# Nanobody variants against PTS sugar transporter subunit IIA

The target was PTS sugar transporter subunit IIA from Vibrionaceae.

Target sequence: MVIQISGGRVIATMHEVMVKLQENRATLQAQVDDISILAAAKMLVVSGGSINWSISLETDENVQALSDATGIAAKE

Starting nanobody, numbered sequentially along the chain: EVQLLESGGGEVQPGGSLRLSCAASGFTFSSYLMSWYRQAPGKQREWVSTIITAEYAMYAESVKGRFTISRDNAKNTLYLQMSSLRAEDTAVYYCARGNPLLFIAGQQSGDVWGQGTLVTVKP

Predicted structure:
Amino acid sequence: MVIQISGGRVIATMHEVMVKLQENRATLQAQVDDISILAAAKMLVVSGGSINWSISLETDENVQALSDATGIAAKE
Amino acid sequence: EVQLLESGGGEVQPGGSLRLSCAASGFTFSSYLMSWYRQAPGKQREWVSTIITAEYAMYAESVKGRFTISRDNAKNTLYLQMSSLRAEDTAVYYCARGNPLLFIAGQQSGDVWGQGTLVTVKP
């Protein structure tokens, strides 16, 4: 699943999430066990790995698409 | 004008507790990630904690279980409740506004910073 955002794109499977940042040409990666999806804030949050990070998903549609692709339920 | 003003610093004994506050003005407070950083004398400023929503926060490993970050969006105020304080926690503590687009913990990523409040844990 590929989700477009203004800072790049989110590539999600049931195993992992990758964010490819357009401006930096950098890739952030997380296992799905380390992610949280915040519906009200429209954010992907990663903690529990070696680096903690977050990125805006911008829209409710992107929140739902990420939740569906990863199997991780969104939190309010 | 966007402003952050920290308060609540002071002297405390080891094992003691202190609550820091950061009053925010000039922006839509609830739309931003908010963070605490600290700088001990002679050291680089280090990330302490970031709050995304009232229910979701991240912490540096060195403060997990001892510090609690919280926010009151109605009062435009960020808090840091510190407990089990140690000499190593002595530092100037800074409030910072974070861009919700991208945040990476441990980076000096705030776009607006307060002037800081000093916390001294007595030896």

None of these binders was made or tested; all structures and binding effects are predictions.

## 1. I52T

I52T, in CDR2, probably impaired binding severely, so the starting design remained the parent, the best design so far. I52 had rested against target L38 and V45, whereas the variant could not be placed reliably on the target. Threonine keeps isoleucine's branching but is smaller and polar, which presumably suited these hydrophobic strand residues poorly.

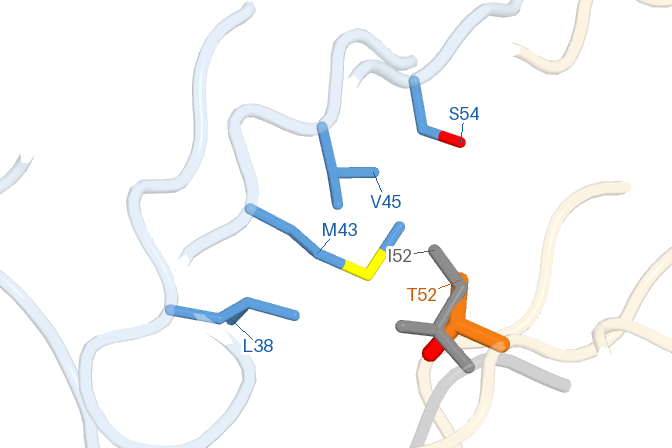
I52T with target L38, M43, V45 and S54, showing the old side chain in gray, the new one in orange and target residues in blue. Each close-up shows one of several predicted models, with close polar atoms joined by dashes; a bond that most other predictions lack is treated as absent in the text.

## 2. L101V

L101V, in CDR3, was likely beneficial for binding relative to the parent, and it was carried forward. Both leucine and valine formed a backbone-to-backbone hydrogen bond with target S56, so this contact did not explain the gain.

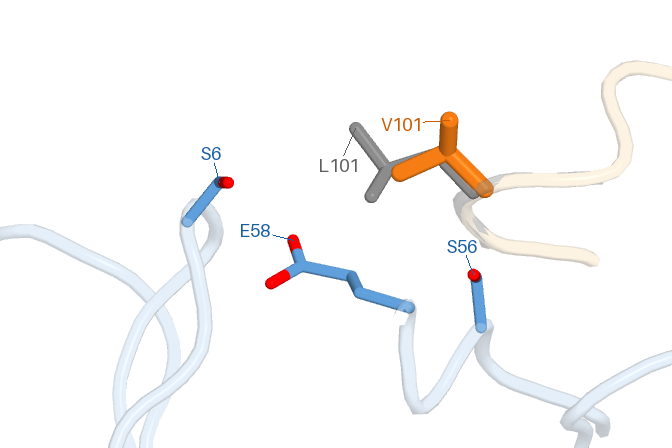
L101V with target S6, S56 and E58.

## 3. F103T

Set against the parent, the F103T variant was predicted to bind far more weakly and was dropped. In CDR3, F103 had shared a main-chain hydrogen bond with target S54, a strand residue. With threonine, no dependable binding arrangement emerged. Threonine has the same backbone groups, so the loss suggested that the large aromatic side chain mattered too.

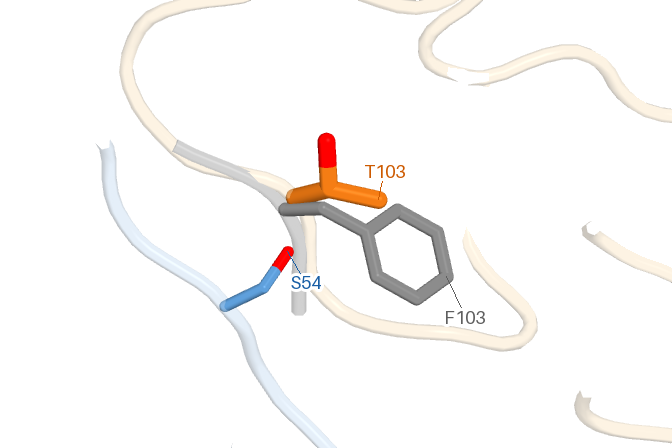
F103T with target S54.

## 4. F103M

F103M weakened predicted affinity for the target and was not kept. Methionine preserved the backbone hydrogen bond with target S54. Its long, nonpolar side chain may have replaced part of what the ring provided, which would account for a milder loss than with threonine.

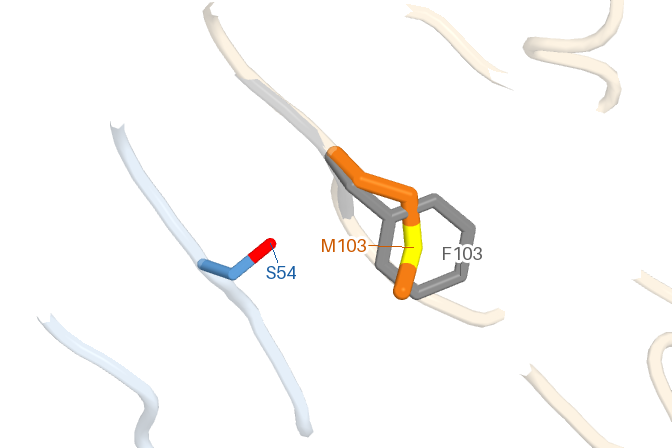
F103M with target S54.

## 5. F103Y

F103Y was expected to leave the binder about as able to bind the target, and the parent kept F103. The backbone bond to target S54 persisted. Tyrosine retains the ring and adds a hydroxyl, suggesting that aromatic shape was the useful feature and that the hydroxyl mattered little.

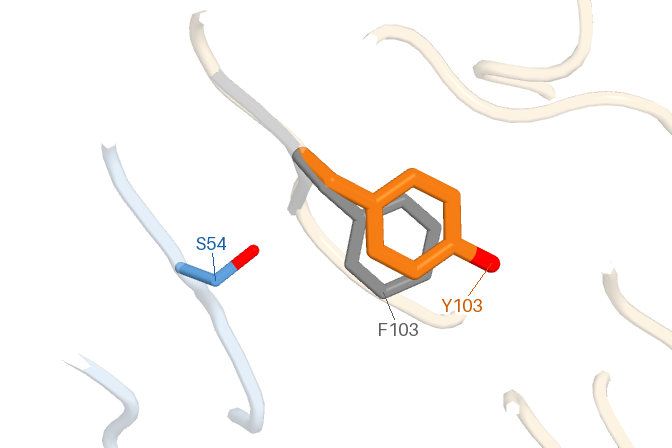
F103Y with target S54.

## 6. L33N

L33N, in CDR1, probably impaired binding and was discarded. L33 had packed against target M43, whereas asparagine only grazed target M43 and S54. Binder I52 also lost its packing against target V45. A polar amide is a poor partner for methionine, and it appeared to loosen the neighboring hydrophobic contact as well.

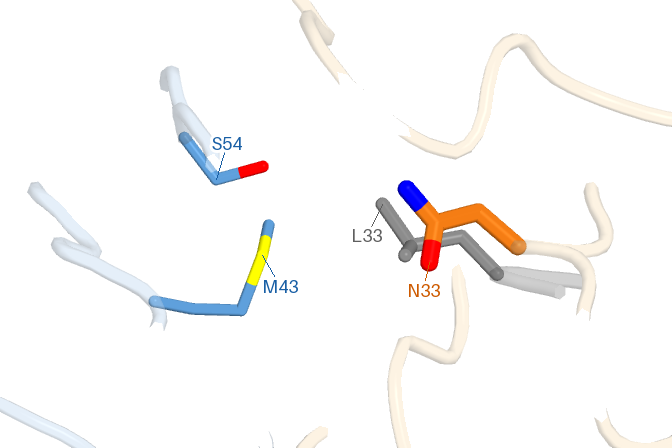
L33N with target M43 and S54.

## 7. M58T

M58T, in CDR2, was likely very detrimental to binding, and the parent stayed unchanged. In that parent, M58 lay against target V45, but the variant had no convincing placement. Threonine's short, branched side chain may have been unable to reach the surface covered by the flexible methionine.

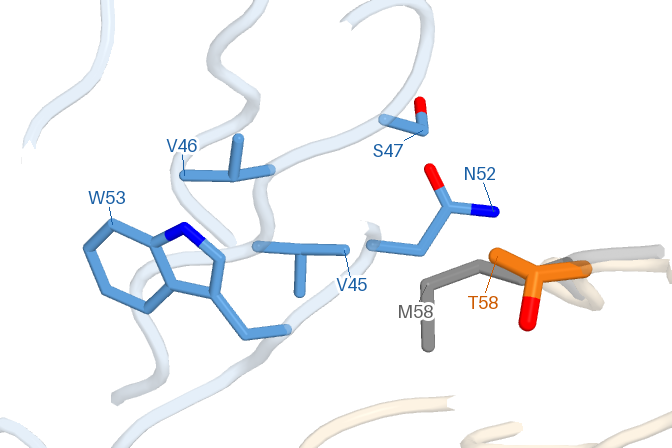
M58T with target V45, V46, S47, N52 and W53.

## 8. T53V and Y56R

The variant combining T53V and Y56R in CDR2 showed far poorer computed binding than the parent, and neither edit was kept. T53 had only brushed target L38 and A41. Y56 had hydrogen-bonded to target S36 and packed against target S36, L38 and V45. The variant gave no reliable model of the complex.

Losing the tyrosine, which offered both a flat packing surface and a hydrogen bond, was the more plausible cause, but the edits were not examined separately.

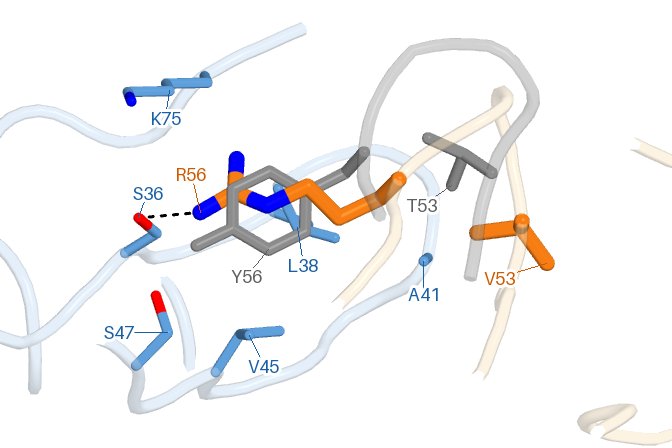
T53V and Y56R with target S36, L38, A41, V45, S47 and K75.

## 9. G106D

G106D, in CDR3, improved predicted affinity and joined L101V in the parent. Glycine had made no lasting contact with the target, while aspartate lightly touched the target loop residue I51. So slight a contact did not readily explain the gain. A small polar side chain may simply have suited this position at the rim of the interface.

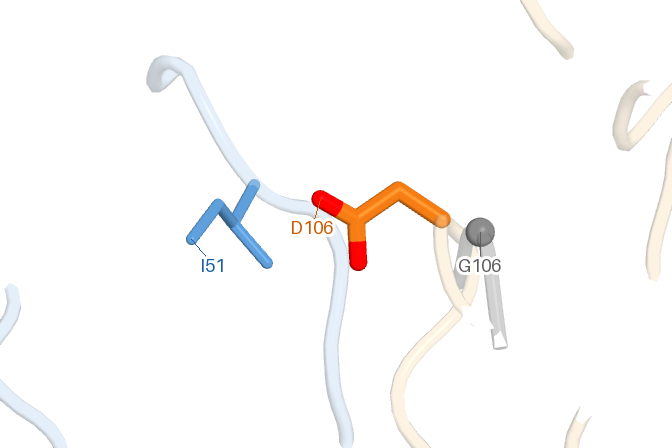
G106D with target I51.

## 10. V101K and F103S

Together, V101K and F103S were expected to leave the binder much less able to bind, and the pair was rejected. In the parent, these CDR3 positions had formed backbone hydrogen bonds with target S56 and S54, respectively. The variant's position on the target was uncertain. Removing the ring at binder position 103 fitted the earlier losses there, although this variant alone could not assign the effect to either edit.

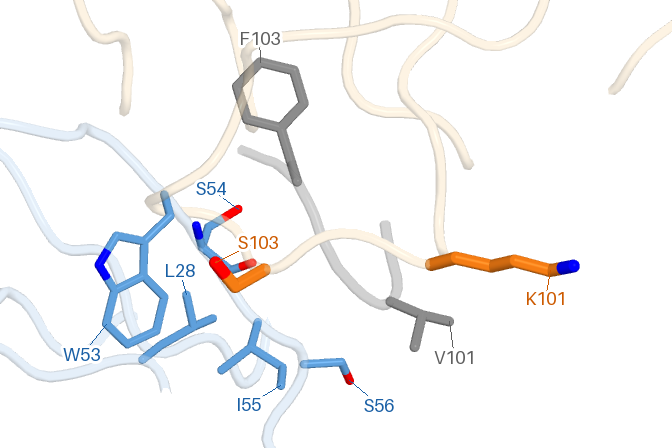
V101K and F103S, laid onto the parent's pose, with target L28, W53, S54, I55 and S56.

## 11. D106L

D106L probably impaired binding, so D106 stayed in CDR3. The light contact with target I51 disappeared, and leucine found no steady partner. Elsewhere, binder M58 gained packing against target N52, which evidently did not compensate. The result was consistent with a rim position that preferred a small polar residue, despite the hydrophobic target residue nearby.

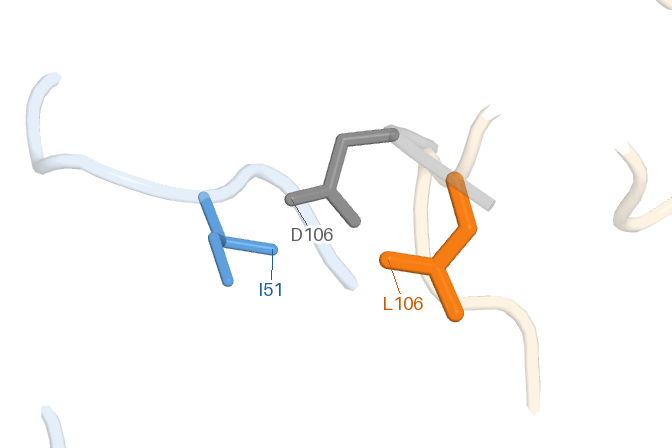
D106L with target I51.

## 12. M58E

Relative to the parent, M58E was likely highly detrimental to binding and was set aside. M58 had packed against target V45 and S47, and with glutamate no trustworthy complex was obtained. Glutamate has nearly the reach of methionine, but burying its charge against valine would be costly. Taken with M58T, this suggested that the position needed a nonpolar side chain, perhaps also a long one.

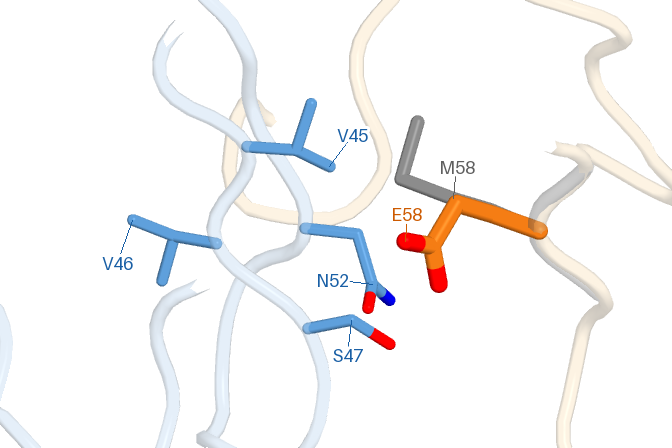
M58E, laid onto the parent's pose, with target V45, V46, S47 and N52.

## 13. F103I

Compared with the parent, the F103I variant had far inferior predicted binding and was not retained. F103 had made its backbone bond to target S54, while the isoleucine variant could not be positioned with any certainty. Hydrophobicity alone therefore seemed insufficient. Like threonine, isoleucine lacks a ring and branches next to the backbone, which may explain why both fared worse than unbranched methionine.

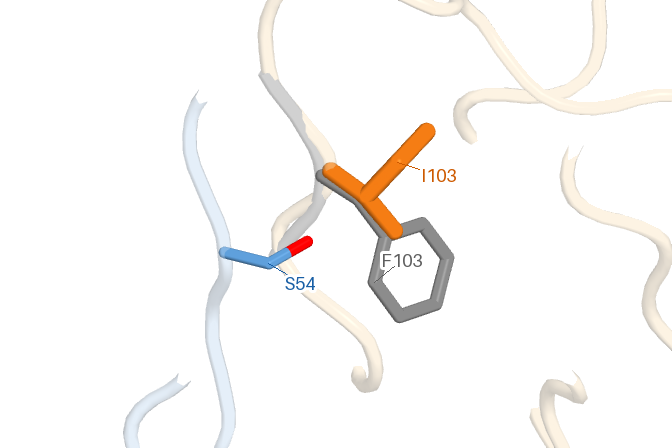
F103I with target S54.

## 14. E55R

E55R, in CDR2, left predicted affinity about where it was, and the parent kept E55. The glutamate had sat near the similarly charged target E76, whereas arginine made no persistent target contact. Reversing the charge might have relieved a repulsion, but no stable salt bridge formed. The original repulsion may have been weak, as is common between charges exposed to water.

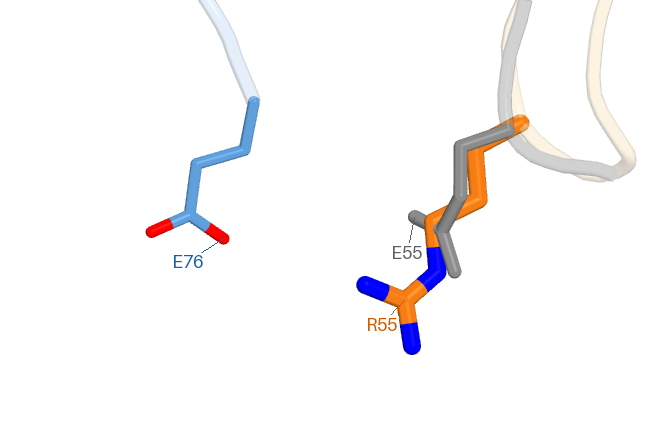
E55R with target E76.

## 15. A54E and V101K

A54E in CDR2 and V101K in CDR3 were together expected to leave the binder better able to bind, and both entered the parent. Neither alanine nor glutamate at binder position 54 contacted the target steadily, and K101 kept the backbone bond that valine had made with target S56. The contacts did not explain the gain, and neither edit could be credited alone.

Lysine was at least tolerated here, which pointed further toward F103S as the source of the loss in variant 10.

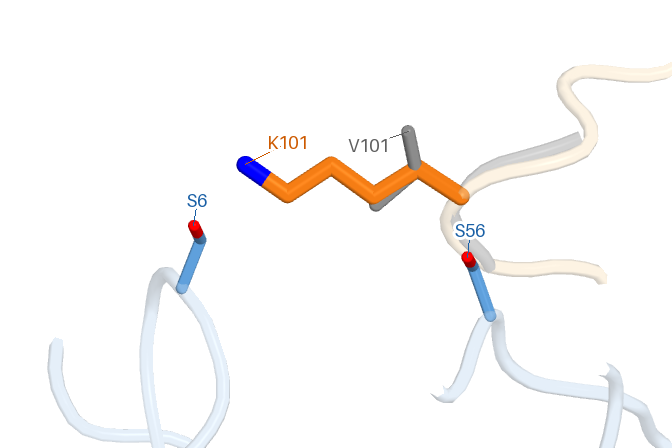
V101K with target S6 and S56.

## 16. I104Q and A105S

I104Q with A105S, both in CDR3, probably impaired binding greatly, and the parent was retained. I104 had made glancing contacts with target L28, N52 and W53. A105 had packed against target N52 and shared a backbone hydrogen bond with it. No well-defined binding mode emerged for the variant. Both edits added polarity and may have unsettled the stretch of CDR3 paired with the target's backbone, but their separate effects remained unknown.

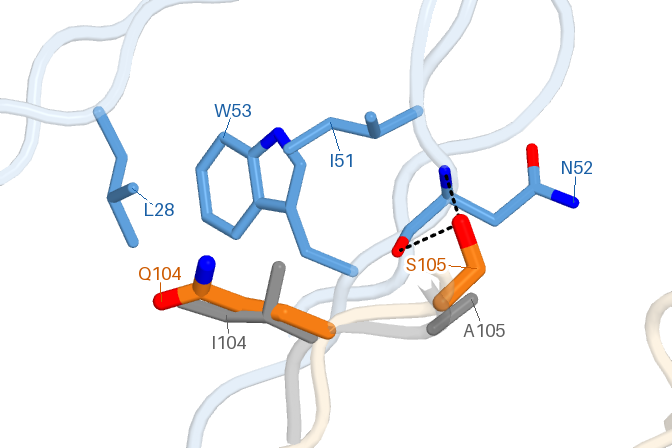
I104Q and A105S with target L28, I51, N52 and W53.

## Final design

The best design overall was variant 15, which carried A54E, L101K (by way of L101V) and G106D. It was predicted to bind far better than the starting nanobody, with moderate confidence in the modelled interface.

Final sequence: EVQLLESGGGEVQPGGSLRLSCAASGFTFSSYLMSWYRQAPGKQREWVSTIITEEYAMYAESVKGRFTISRDNAKNTLYLQMSSLRAEDTAVYYCARGNPKLFIADQQSGDVWGQGTLVTVKP

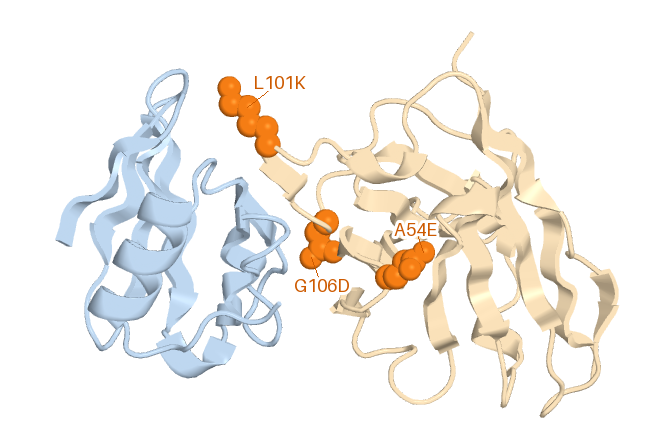
The final complex, with the target in pale blue, the binder in pale orange and the side chains that differ from the start as orange spheres.

## What this target wants from a binder

The predictions favored nonpolar cover for the target's strand residues L38, M43 and V45. In the final design, binder L33 met target M43, binder I52 and Y56 covered target L38 and V45, and binder M58 lay against target V45 and S47. Binder Y56 also hydrogen-bonded to target S36, and W47 of the binder's framework rested on target N52.

They also favored a CDR3 that paired with the target's backbone. Binder positions 101, 103 and 105 hydrogen-bonded to target S56, S54 and N52, respectively, while binder L102 packed against target I55. Side chains mattered even where the contact ran through the backbone: binder position 103 did best with aromatic phenylalanine or tyrosine, whereas 101 accommodated leucine, valine or, alongside A54E, lysine. At the binder's rim, aspartate was preferred to glycine or leucine at 106, and reversing the charge at 55 made little difference.

The predictions argued against polar or charged replacements for binder L33, I52 and M58, and against losing the ring at 103, especially to a β-branched residue. On the less direct evidence of paired edits, they also favored keeping the binder's aromatic Y56 and its nonpolar I104 and A105.